Target: Aegerolysin Aa-Pri1, from Sparassis. Its sequence, which may be one domain of the protein: MGYSQWVSITLQNSSGQDIQTANVNLPWGKFYADDNKGRDIPASSVVDQDVPAGDSFTVYSCGREDSPTGTEGSFDVVDASSGAVIRTISWHCPYVGDNTFKLLDSNDAWAVDTSGFSQHGALGQITVAFSQF
Starting antibody Fv, VH then VL, with residues numbered sequentially along each chain: VH: EVQLQESGPSLVKPSQTLSLTCSVTGDSVADDVYSWIRKFPGNKLEYMGYIDDDGRTYYHPSLKSRISITRDTSKNQHYLQLSSVTTEDTATYYCANNGGEYWGEGTLVTVSA VL: DIVLTQSPATLSVTPGDSVSLSCRASQSVHRFFHWYQQKSHESPRLLIKYISELNSGIPSRFSGSGSGTDFTLSINSVETEDFGMYFCQQVLTLPITFGGGTKLEIK

The two are predicted to dock like this:
Amino acid sequence: MGYSQWVSITLQNSSGQDIQTANVNLPWGKFYADDNKGRDIPASSVVDQDVPAGDSFTVYSCGREDSPTGTEGSFDVVDASSGAVIRTISWHCPYVGDNTFKLLDSNDAWAVDTSGFSQHGALGQITVAFSQF
Amino acid sequence: EVQLQESGPSLVKPSQTLSLTCSVTGDSVADDVYSWIRKFPGNKLEYMGYIDDDGRTYYHPSLKSRISITRDTSKNQHYLQLSSVTTEDTATYYCANNGGEYWGEGTLVTVSA
Amino acid sequence: DIVLTQSPATLSVTPGDSVSLSCRASQSVHRFFHWYQQKSHESPRLLIKYISELNSGIPSRFSGSGSGTDFTLSINSVETEDFGMYFCQQVLTLPITFGGGTKLEIK
Repeated sequence: MGYSQWVSITLQNSSGQDIQTANVNLPWGKFYADDNKGRDIPASSVVDQDVPAGDSFTVYSCGREDSPTGTEGSFDVVDASSGAVIRTISWHCPYVGDNTFKLLDSNDAWAVDTSGFSQHGALGQITVAFSQF
Repeated sequence: EVQLQESGPSLVKPSQTLSLTCSVTGDSVADDVYSWIRKFPGNKLEYMGYIDDDGRTYYHPSLKSRISITRDTSKNQHYLQLSSVTTEDTATYYCANNGGEYWGEGTLVTVSA
Repeated sequence: DIVLTQSPATLSVTPGDSVSLSCRASQSVHRFFHWYQQKSHESPRLLIKYISELNSGIPSRFSGSGSGTDFTLSINSVETEDFGMYFCQQVLTLPITFGGGTKLEIK
């Protein structure tokens, strides 16, 4: 049940600057390794992760096997040099109801595009592409 | 529109295996989590277990030794088997989707000699 | 297992009355709490999800409130089609559990 509520978030850094994950919150669900929802990873494997210019980094989350609460969480993507928030990524893949995926805290120096969102079922594989003006 | 329909025998003898089918239309059994729930005489509801979109199962601990939930994605069906039944297993059996938005009509199964 | 205790067991009312049904959880279920209706000879029908969110197609005379361990289903001006059983459900932990039900019947 819980493994059926999942999201894969790929941070695609198409800029000349390094970006970093920060301020990770996961009130419901768990993070997991790659294609293995049975392999839990701690929030420390997700927070403060560098995404160098031209690289990608993927965050995986699903519901817990023992709870039908789905996955709900957020993290910041920051400019690694300044610490300025580029966007806050927020998701909810519930047991009941529609999925949500939001980018908050707009930063005018960055263009950010999102693709792959699914309103029903699993959130699916989502790409968030970062570039600078 | 999603529709679910239970089918199977209405009368089962003690010690036999109860076998029910849930037929799904308007959605794929491979795309959602499907559950079995039963309602006893006296209006008590019991969540029996589920099969998820990857074919993984969960069973209520009190039933784990005698329950099996399986699926056939080509027929768009999932199945309940409950072995070694007793009169205590007399209930109306329902299948439902993830979250309980869609329920089958239910089928009364009586366990009697 | 999380035990849900519903009260009253039976509630006899006249159409047009406003009523409240209670459900208490043995431990906090946070917002992972739903209400179902089941009329005679019908399947359970999801009424309210996540304490207070009306399911699609449910009339606005139904409402839900509460938090943590104490939850209330309210029906403003009961209609004749509202008579039947009402069940609460928690979905925080497996096994998913239901309350014993409240029968809403005509006086």

Everything below, the structures as well as the binding outcomes, is computed from modelled complexes of the target and the antibody; none of it is measured.

## Trial 1: VL N55E and VL V91A

Two light-chain substitutions go in together. N55 sits in CDR-L2 and has no steady contact with the target. V91 is in CDR-L3, where its side chain rests against target Y95.

The predicted effect is positive, so this pair becomes the current lead. E55 still has no steady target contact, and A91 stays against Y95 despite being smaller. Nearby, VL I96 now reaches Y95 as well, while VH R56 lets go of target Y3. A plausible reading is that trimming valine to alanine leaves more room around Y95, but the two substitutions are not separated here, so neither can claim the gain.

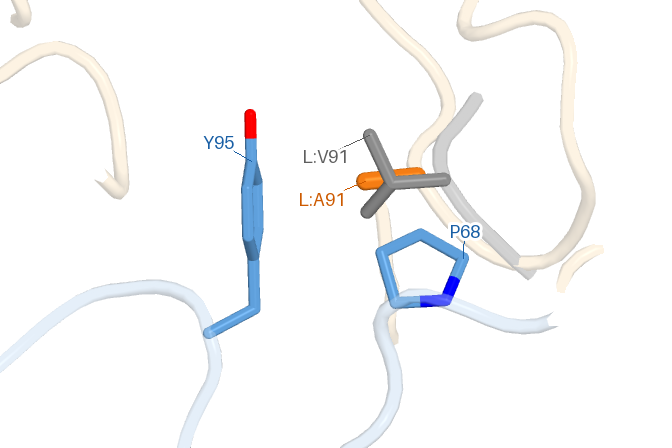
Close-up of VL V91A near target P68 and Y95, with the old side chain in gray, the new one in orange and the target's residues in blue. Dashes in these pictures mark polar contacts in a single prediction; only those that persist from model to model count as bonds in the text.

## Trial 2: VL A91F and VL T93I

Both changes are in CDR-L3. In the current lead, A91 lies against target Y95, and T93 only grazes D66 and P68.

This double substitution is predicted to diminish binding by a large margin, and the lead from trial 1 stands. The model gives no dependable placement for F91 or I93, so there are no new contacts to interpret. Phenylalanine is much larger than alanine, and crowding at position 91 is a reasonable suspicion, though T93I could also contribute.

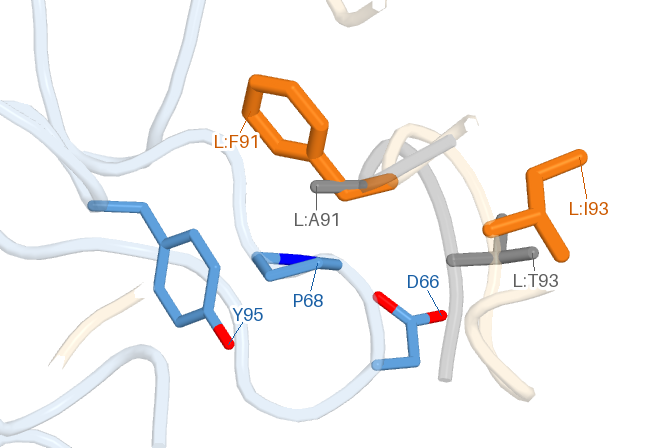
Close-up of VL A91F and VL T93I, with target D66, P68 and Y95.

## Trial 3: VH Y50R and VL A91D

VH Y50, in CDR-H2, does two jobs in the current lead: its side chain hydrogen-bonds to the backbone of target M1 and also packs against that residue. VL A91 is again the small side chain facing target Y95.

The modelled interaction gets much weaker, so neither substitution is kept. Neither R50 nor D91 has a trustworthy position in the model, which leaves the new contacts unknown. Both substitutions put a charge where the lead has an uncharged side chain in contact with the target, and that may be the problem. The trial can't say which one costs more.

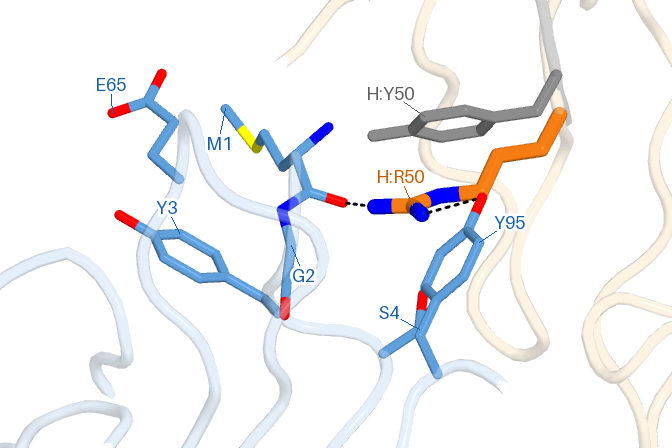
Close-up of VH Y50R, with target M1, G2, Y3, S4, E65 and Y95.

## Trial 4: VH G99L and VL T93H

G99 is in CDR-H3 and lightly brushes target Y95 and V96. T93, in CDR-L3, has only glancing contact with D66 and P68.

Predicted affinity is about the same, so the current lead doesn't change. L99 does make new contacts, with target P68, Y95 and V96, while H93 makes none that are steady. VH V33 also gains Y95, and VL K49 gains G97. Against that, VH D53 loses its hydrogen bond to S4, and both VL A91 and VL I96 lose Y95. The likely explanation is a trade: the larger leucine adds nonpolar contact, but other contacts disappear.

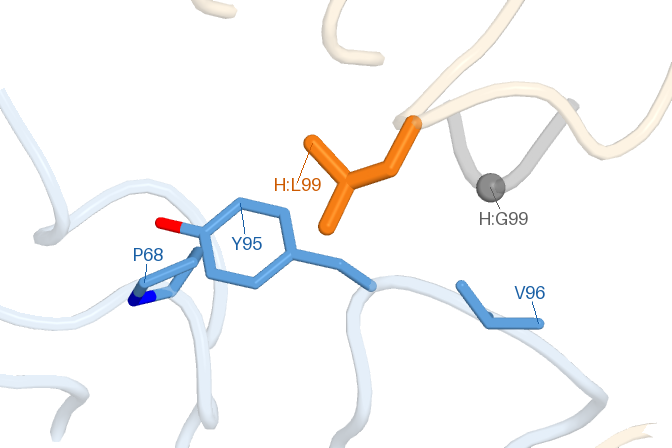
Close-up of VH G99L, with target P68, Y95 and V96.

## Trial 5: VL L92S and VL I96M

These are two nonpolar CDR-L3 residues. L92 packs against target W28, and its backbone hydrogen-bonds to S67. I96 nestles against P68 and Y95.

Predicted affinity is far lower, and the lead carries on without these changes. S92 keeps only slight contact with S67, P68 and T69, so the W28 packing and the backbone hydrogen bond are both gone. M96 holds P68 and Y95 and adds M1, and the backbone of VH N98 gains a hydrogen bond to Y95. Small, polar serine is a poor replacement for leucine against a tryptophan, which may explain much of the loss, but I96M can't be cleared of blame.

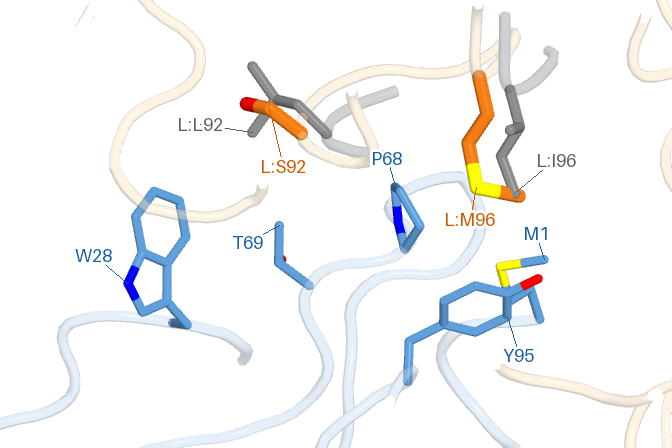
Close-up of VL I96M and VL L92S, with target M1, W28, P68, T69 and Y95.

## Trial 6: VL F32W and VL L94G

F32, in CDR-L1, packs against target W28 and T69. L94, in CDR-L3, covers D66 and P68.

The predicted effect is negative, and the current lead is retained. W32 keeps W28 and T69 and adds H92, whereas G94 is left with faint contact to M1, D66 and P68. The whole binding pose also shifts. VH D32 gains contact with H120 and a side-chain hydrogen bond to the backbone of G121, and VH Y47 gains a hydrogen bond to Y95. VH D53 loses its bond to S4, and VL K49 and Y50 both come off V96. Glycine has no side chain to replace leucine's nonpolar contact, a likely cost, although the shifted pose makes any single cause uncertain.

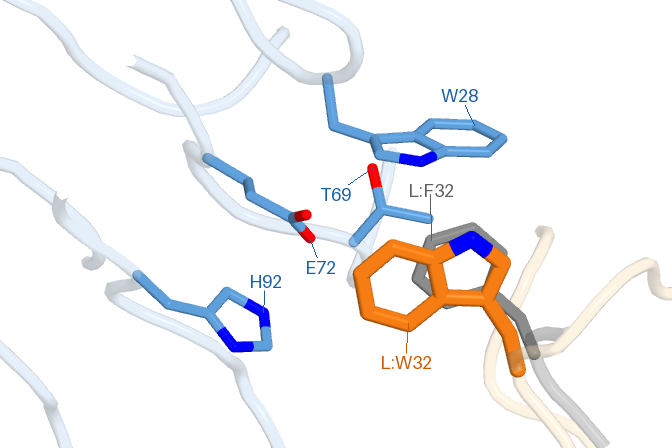
Close-up of VL F32W, with target W28, T69, E72 and H92.

## Trial 7: VH V33F

This is a single substitution in CDR-H1. V33 packs against target M1 in the current lead.

V33F is predicted to boost binding, and it joins the lead. F33 now touches S4, Q5 and G121 instead of M1, while VH Y47 moves into contact with M1. VH D52 packs against S4, and the side chain of VH D53 switches from its hydrogen bond with S4 to one with the backbone of A122. Because nothing else was changed, the gain belongs to this substitution. The larger aromatic side chain probably helps by covering more of the target than valine can.

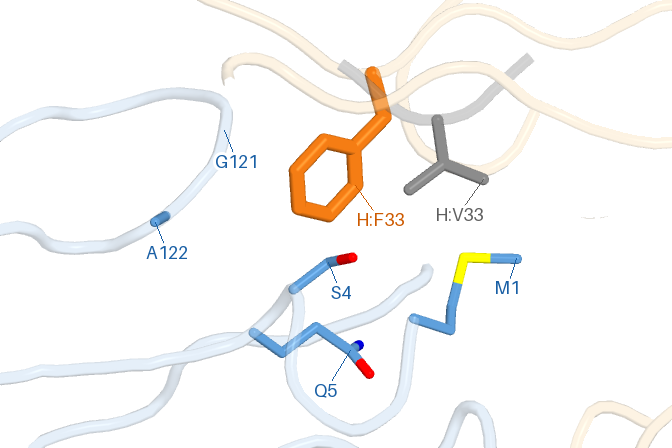
Close-up of VH V33F, with target M1, S4, Q5, G121 and A122.

## Trial 8: VH F33V and VL A91F

Here F33 goes back to valine, giving up its contacts with target S4, Q5 and G121. At the same time, VL A91, which lies against Y95, becomes phenylalanine.

The modelled interaction gets far weaker, so the lead keeps F33 and A91. V33 returns to M1, and VH D53 regains its hydrogen bond to S4 but loses the one to the A122 backbone. The contacts from VH Y47 to M1 and from VH D52 to S4 disappear too. F91 does have a clear placement this time, touching both P68 and Y95. Those extra contacts evidently don't rescue the design, and the bulk at position 91 may carry a cost that a contact list doesn't show.

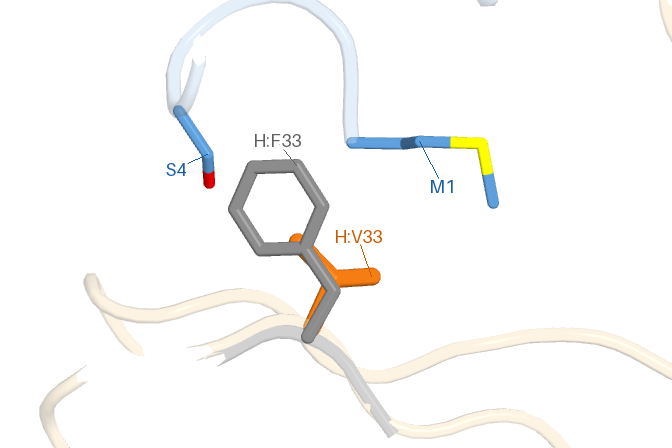
Close-up of VH F33V near target M1 and S4, with the old binder laid onto the new pose.

## Trial 9: VH F33R and VL A91Y

The same two positions change again. F33 packs against target S4, Q5 and G121, and A91 against Y95.

Predicted affinity is much lower, and the current lead is unchanged. R33's side chain hydrogen-bonds to the backbone of M1 and packs against Y95, and Y91 touches P68 and Y95. VH Y47 gains a hydrogen bond to Y95 but leaves M1. VH D53 now packs against S4 and loses its bond to the A122 backbone, while VH Y58 reaches M1. VH E101 also moves away from the like-charged target D98. On paper, that is a fair number of gains. A charged arginine in place of a nonpolar aromatic may be part of the answer, but the contacts alone don't account for so large a drop.

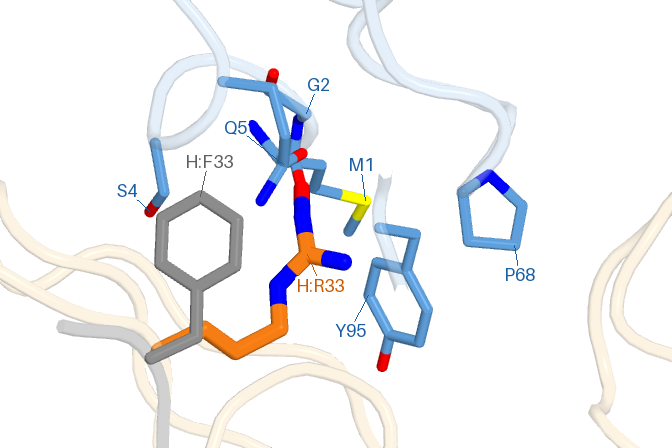
Close-up of VH F33R near target M1, G2, S4, Q5, P68 and Y95, with the old binder laid onto the new pose.

## Trial 10: VH G100M

G100 is in CDR-H3 and has no steady contact with the target.

This lone substitution is predicted to diminish binding severely, so glycine stays in the lead. M100 gets no more than a light touch on target Y95. Elsewhere, VH F33 gains M1 but loses G121, VH D53 regains a hydrogen bond to S4, and VH R56 reaches Y3. VH D52 loses both its hydrogen bond and its packing with S4. These mixed changes don't explain the size of the drop. One possibility is that the loop needs glycine's small size here.

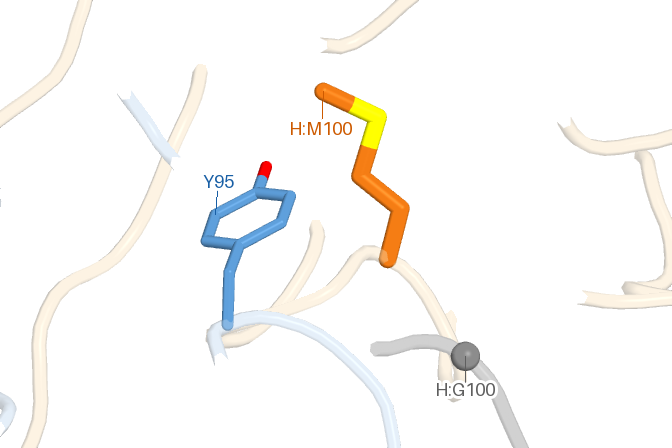
Close-up of VH G100M, with target Y95.

## Trial 11: VL T93L and VL L94F

These neighbours sit in CDR-L3. T93 skims target D66 and P68. L94 packs against the same two residues and shares a backbone-to-backbone hydrogen bond with D66.

The predicted effect is positive, and both substitutions enter the lead. F94 keeps the D66 backbone bond and spreads over M1, D66, S67 and P68. L93 still makes only light contact, now with D66, S67 and P68. VH F33 also gains M1, and VL H34 gains Y95. The larger aromatic at 94 is a likely contributor, since it touches more of the target, but T93L came with it and the credit stays shared.

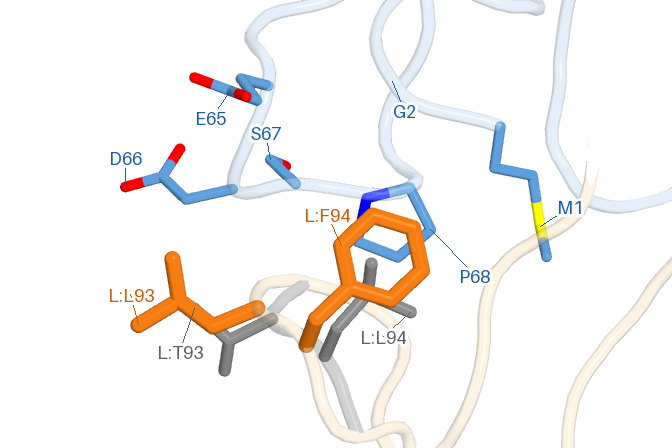
Close-up of VL L94F and VL T93L, with target M1, G2, E65, D66, S67 and P68.

## Trial 12: VL A91F and VL F94L

A91 contacts target Y95. F94, which covers M1, D66, S67 and P68, returns to leucine.

The modelled interaction becomes far weaker, and the lead holds. F91 touches P68 and Y95. L94 keeps D66, including the backbone bond, and P68, but gives up M1 and S67. VL R31 gains a hydrogen bond to H92, while VH D32 loses H120 and VH F33 loses Q5 and G121. Size at position 91 is again a reasonable suspect, with the smaller side chain at 94 possibly adding to the loss.

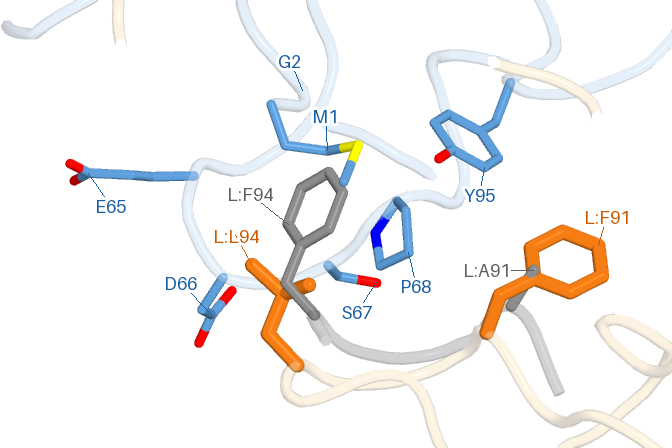
Close-up of VL F94L and VL A91F, with target M1, G2, E65, D66, S67, P68 and Y95.

## Trial 13: VL I96Y

I96, near the end of CDR-L3, packs against target P68 and Y95. It is the only residue changed.

Predicted affinity falls sharply, so isoleucine remains in the lead. The model doesn't settle on a reliable position for Y96, and no replacement contacts can be described. Tyrosine is larger than isoleucine and brings a polar hydroxyl, so it may simply not suit this nonpolar spot.

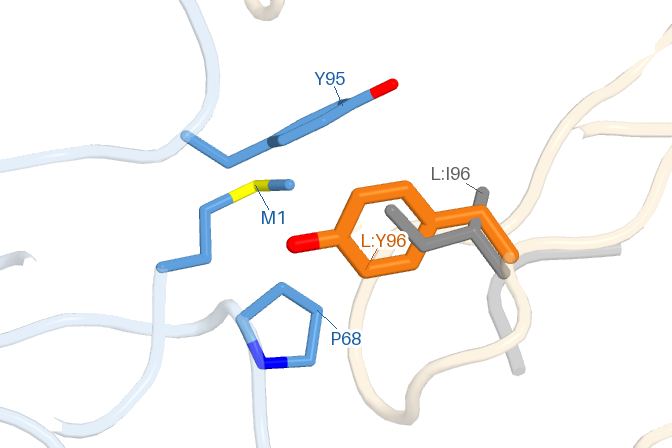
Close-up of VL I96Y near target M1, P68 and Y95, with the variant laid onto the earlier design's pose.

## Trial 14: VL A91V and VL F94L

A91 faces target Y95 and goes back to the valine of the starting antibody. F94, spread across M1, D66, S67 and P68, becomes leucine again.

The pair is predicted to diminish binding, and the current lead survives. V91 still contacts Y95, and L94 retains D66 and P68 with the backbone bond intact. Contacts are lost from VH F33 to M1, VL L46 to V96 and VL Q89 to Y95. Trial 12 made the same change at 94 with phenylalanine at 91, and its predicted loss was larger, so valine appears easier to tolerate there than phenylalanine. Reduced nonpolar cover at 94 may explain part of this loss.

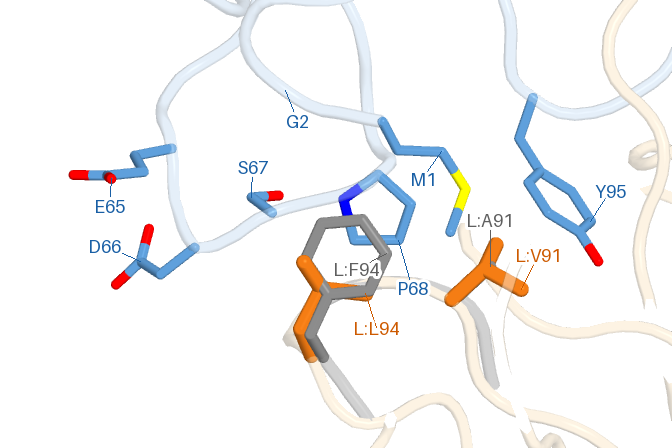
Close-up of VL F94L and VL A91V, with target M1, G2, E65, D66, S67, P68 and Y95.

## Trial 15: VH G99N and VL I96R

G99 in CDR-H3 forms a backbone-to-backbone hydrogen bond with target Y95. VL I96 packs against P68 and Y95.

Predicted binding is far weaker, and neither substitution is adopted. Neither N99 nor R96 can be placed with any assurance, so their contacts remain unknown. Putting a charged arginine where isoleucine makes nonpolar contact is a likely liability, but G99N may share the blame.

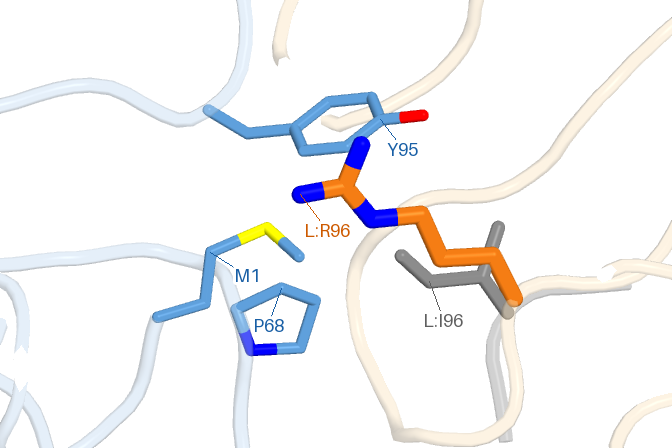
Close-up of VL I96R near target M1, P68 and Y95, with the variant laid onto the earlier design's pose.

## The best design and what this target wants

The best design overall is the one from trial 11. It carries VH V33F with VL N55E, V91A, T93L and L94F, and its predicted binding is far stronger than that of the starting antibody: VH: EVQLQESGPSLVKPSQTLSLTCSVTGDSVADDFYSWIRKFPGNKLEYMGYIDDDGRTYYHPSLKSRISITRDTSKNQHYLQLSSVTTEDTATYYCANNGGEYWGEGTLVTVSA VL: DIVLTQSPATLSVTPGDSVSLSCRASQSVHRFFHWYQQKSHESPRLLIKYISELESGIPSRFSGSGSGTDFTLSINSVETEDFGMYFCQQALLFPITFGGGTKLEIK

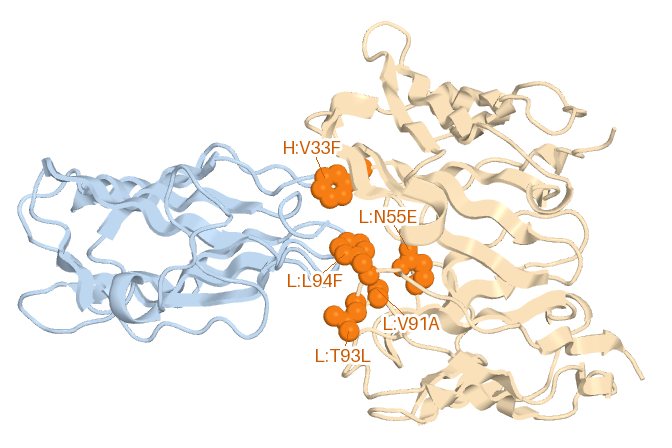
The whole final complex, with the target in pale blue, the binder in pale orange and the side chains that differ from the start shown as orange spheres.

The predictions favor a mostly nonpolar light-chain surface, with hydrogen bonds around it. At VL 91, facing target Y95, keep the side chain small: alanine is in the best design, and every trial with F, Y or D there fares far worse, though always alongside another change. At VL 96, keep isoleucine against P68 and Y95. Tyrosine alone is heavily penalized, and the trials containing methionine or arginine also do badly.

VL 94 seems to suit a broad aromatic that covers M1, D66, S67 and P68, though its benefit was never isolated. VL L92 and F32 supply nonpolar contact with W28, and the trials that change them lose ground, again in combination.

On the heavy chain, phenylalanine at 33 has the clearest support, since it helped on its own. Keep Y50 for its contacts with M1, and keep G100, where methionine alone is costly. G99 is less settled: leucine was neutral alongside T93H, while asparagine was in a poor pair.

VL R31, which pairs its charge with E72, and VH N98, which hydrogen-bonds to the Y95 backbone, are sensible to preserve, though neither was tested. Above all, avoid bulk at VL 91 and be wary of placing charge in the nonpolar contacts around P68 and Y95.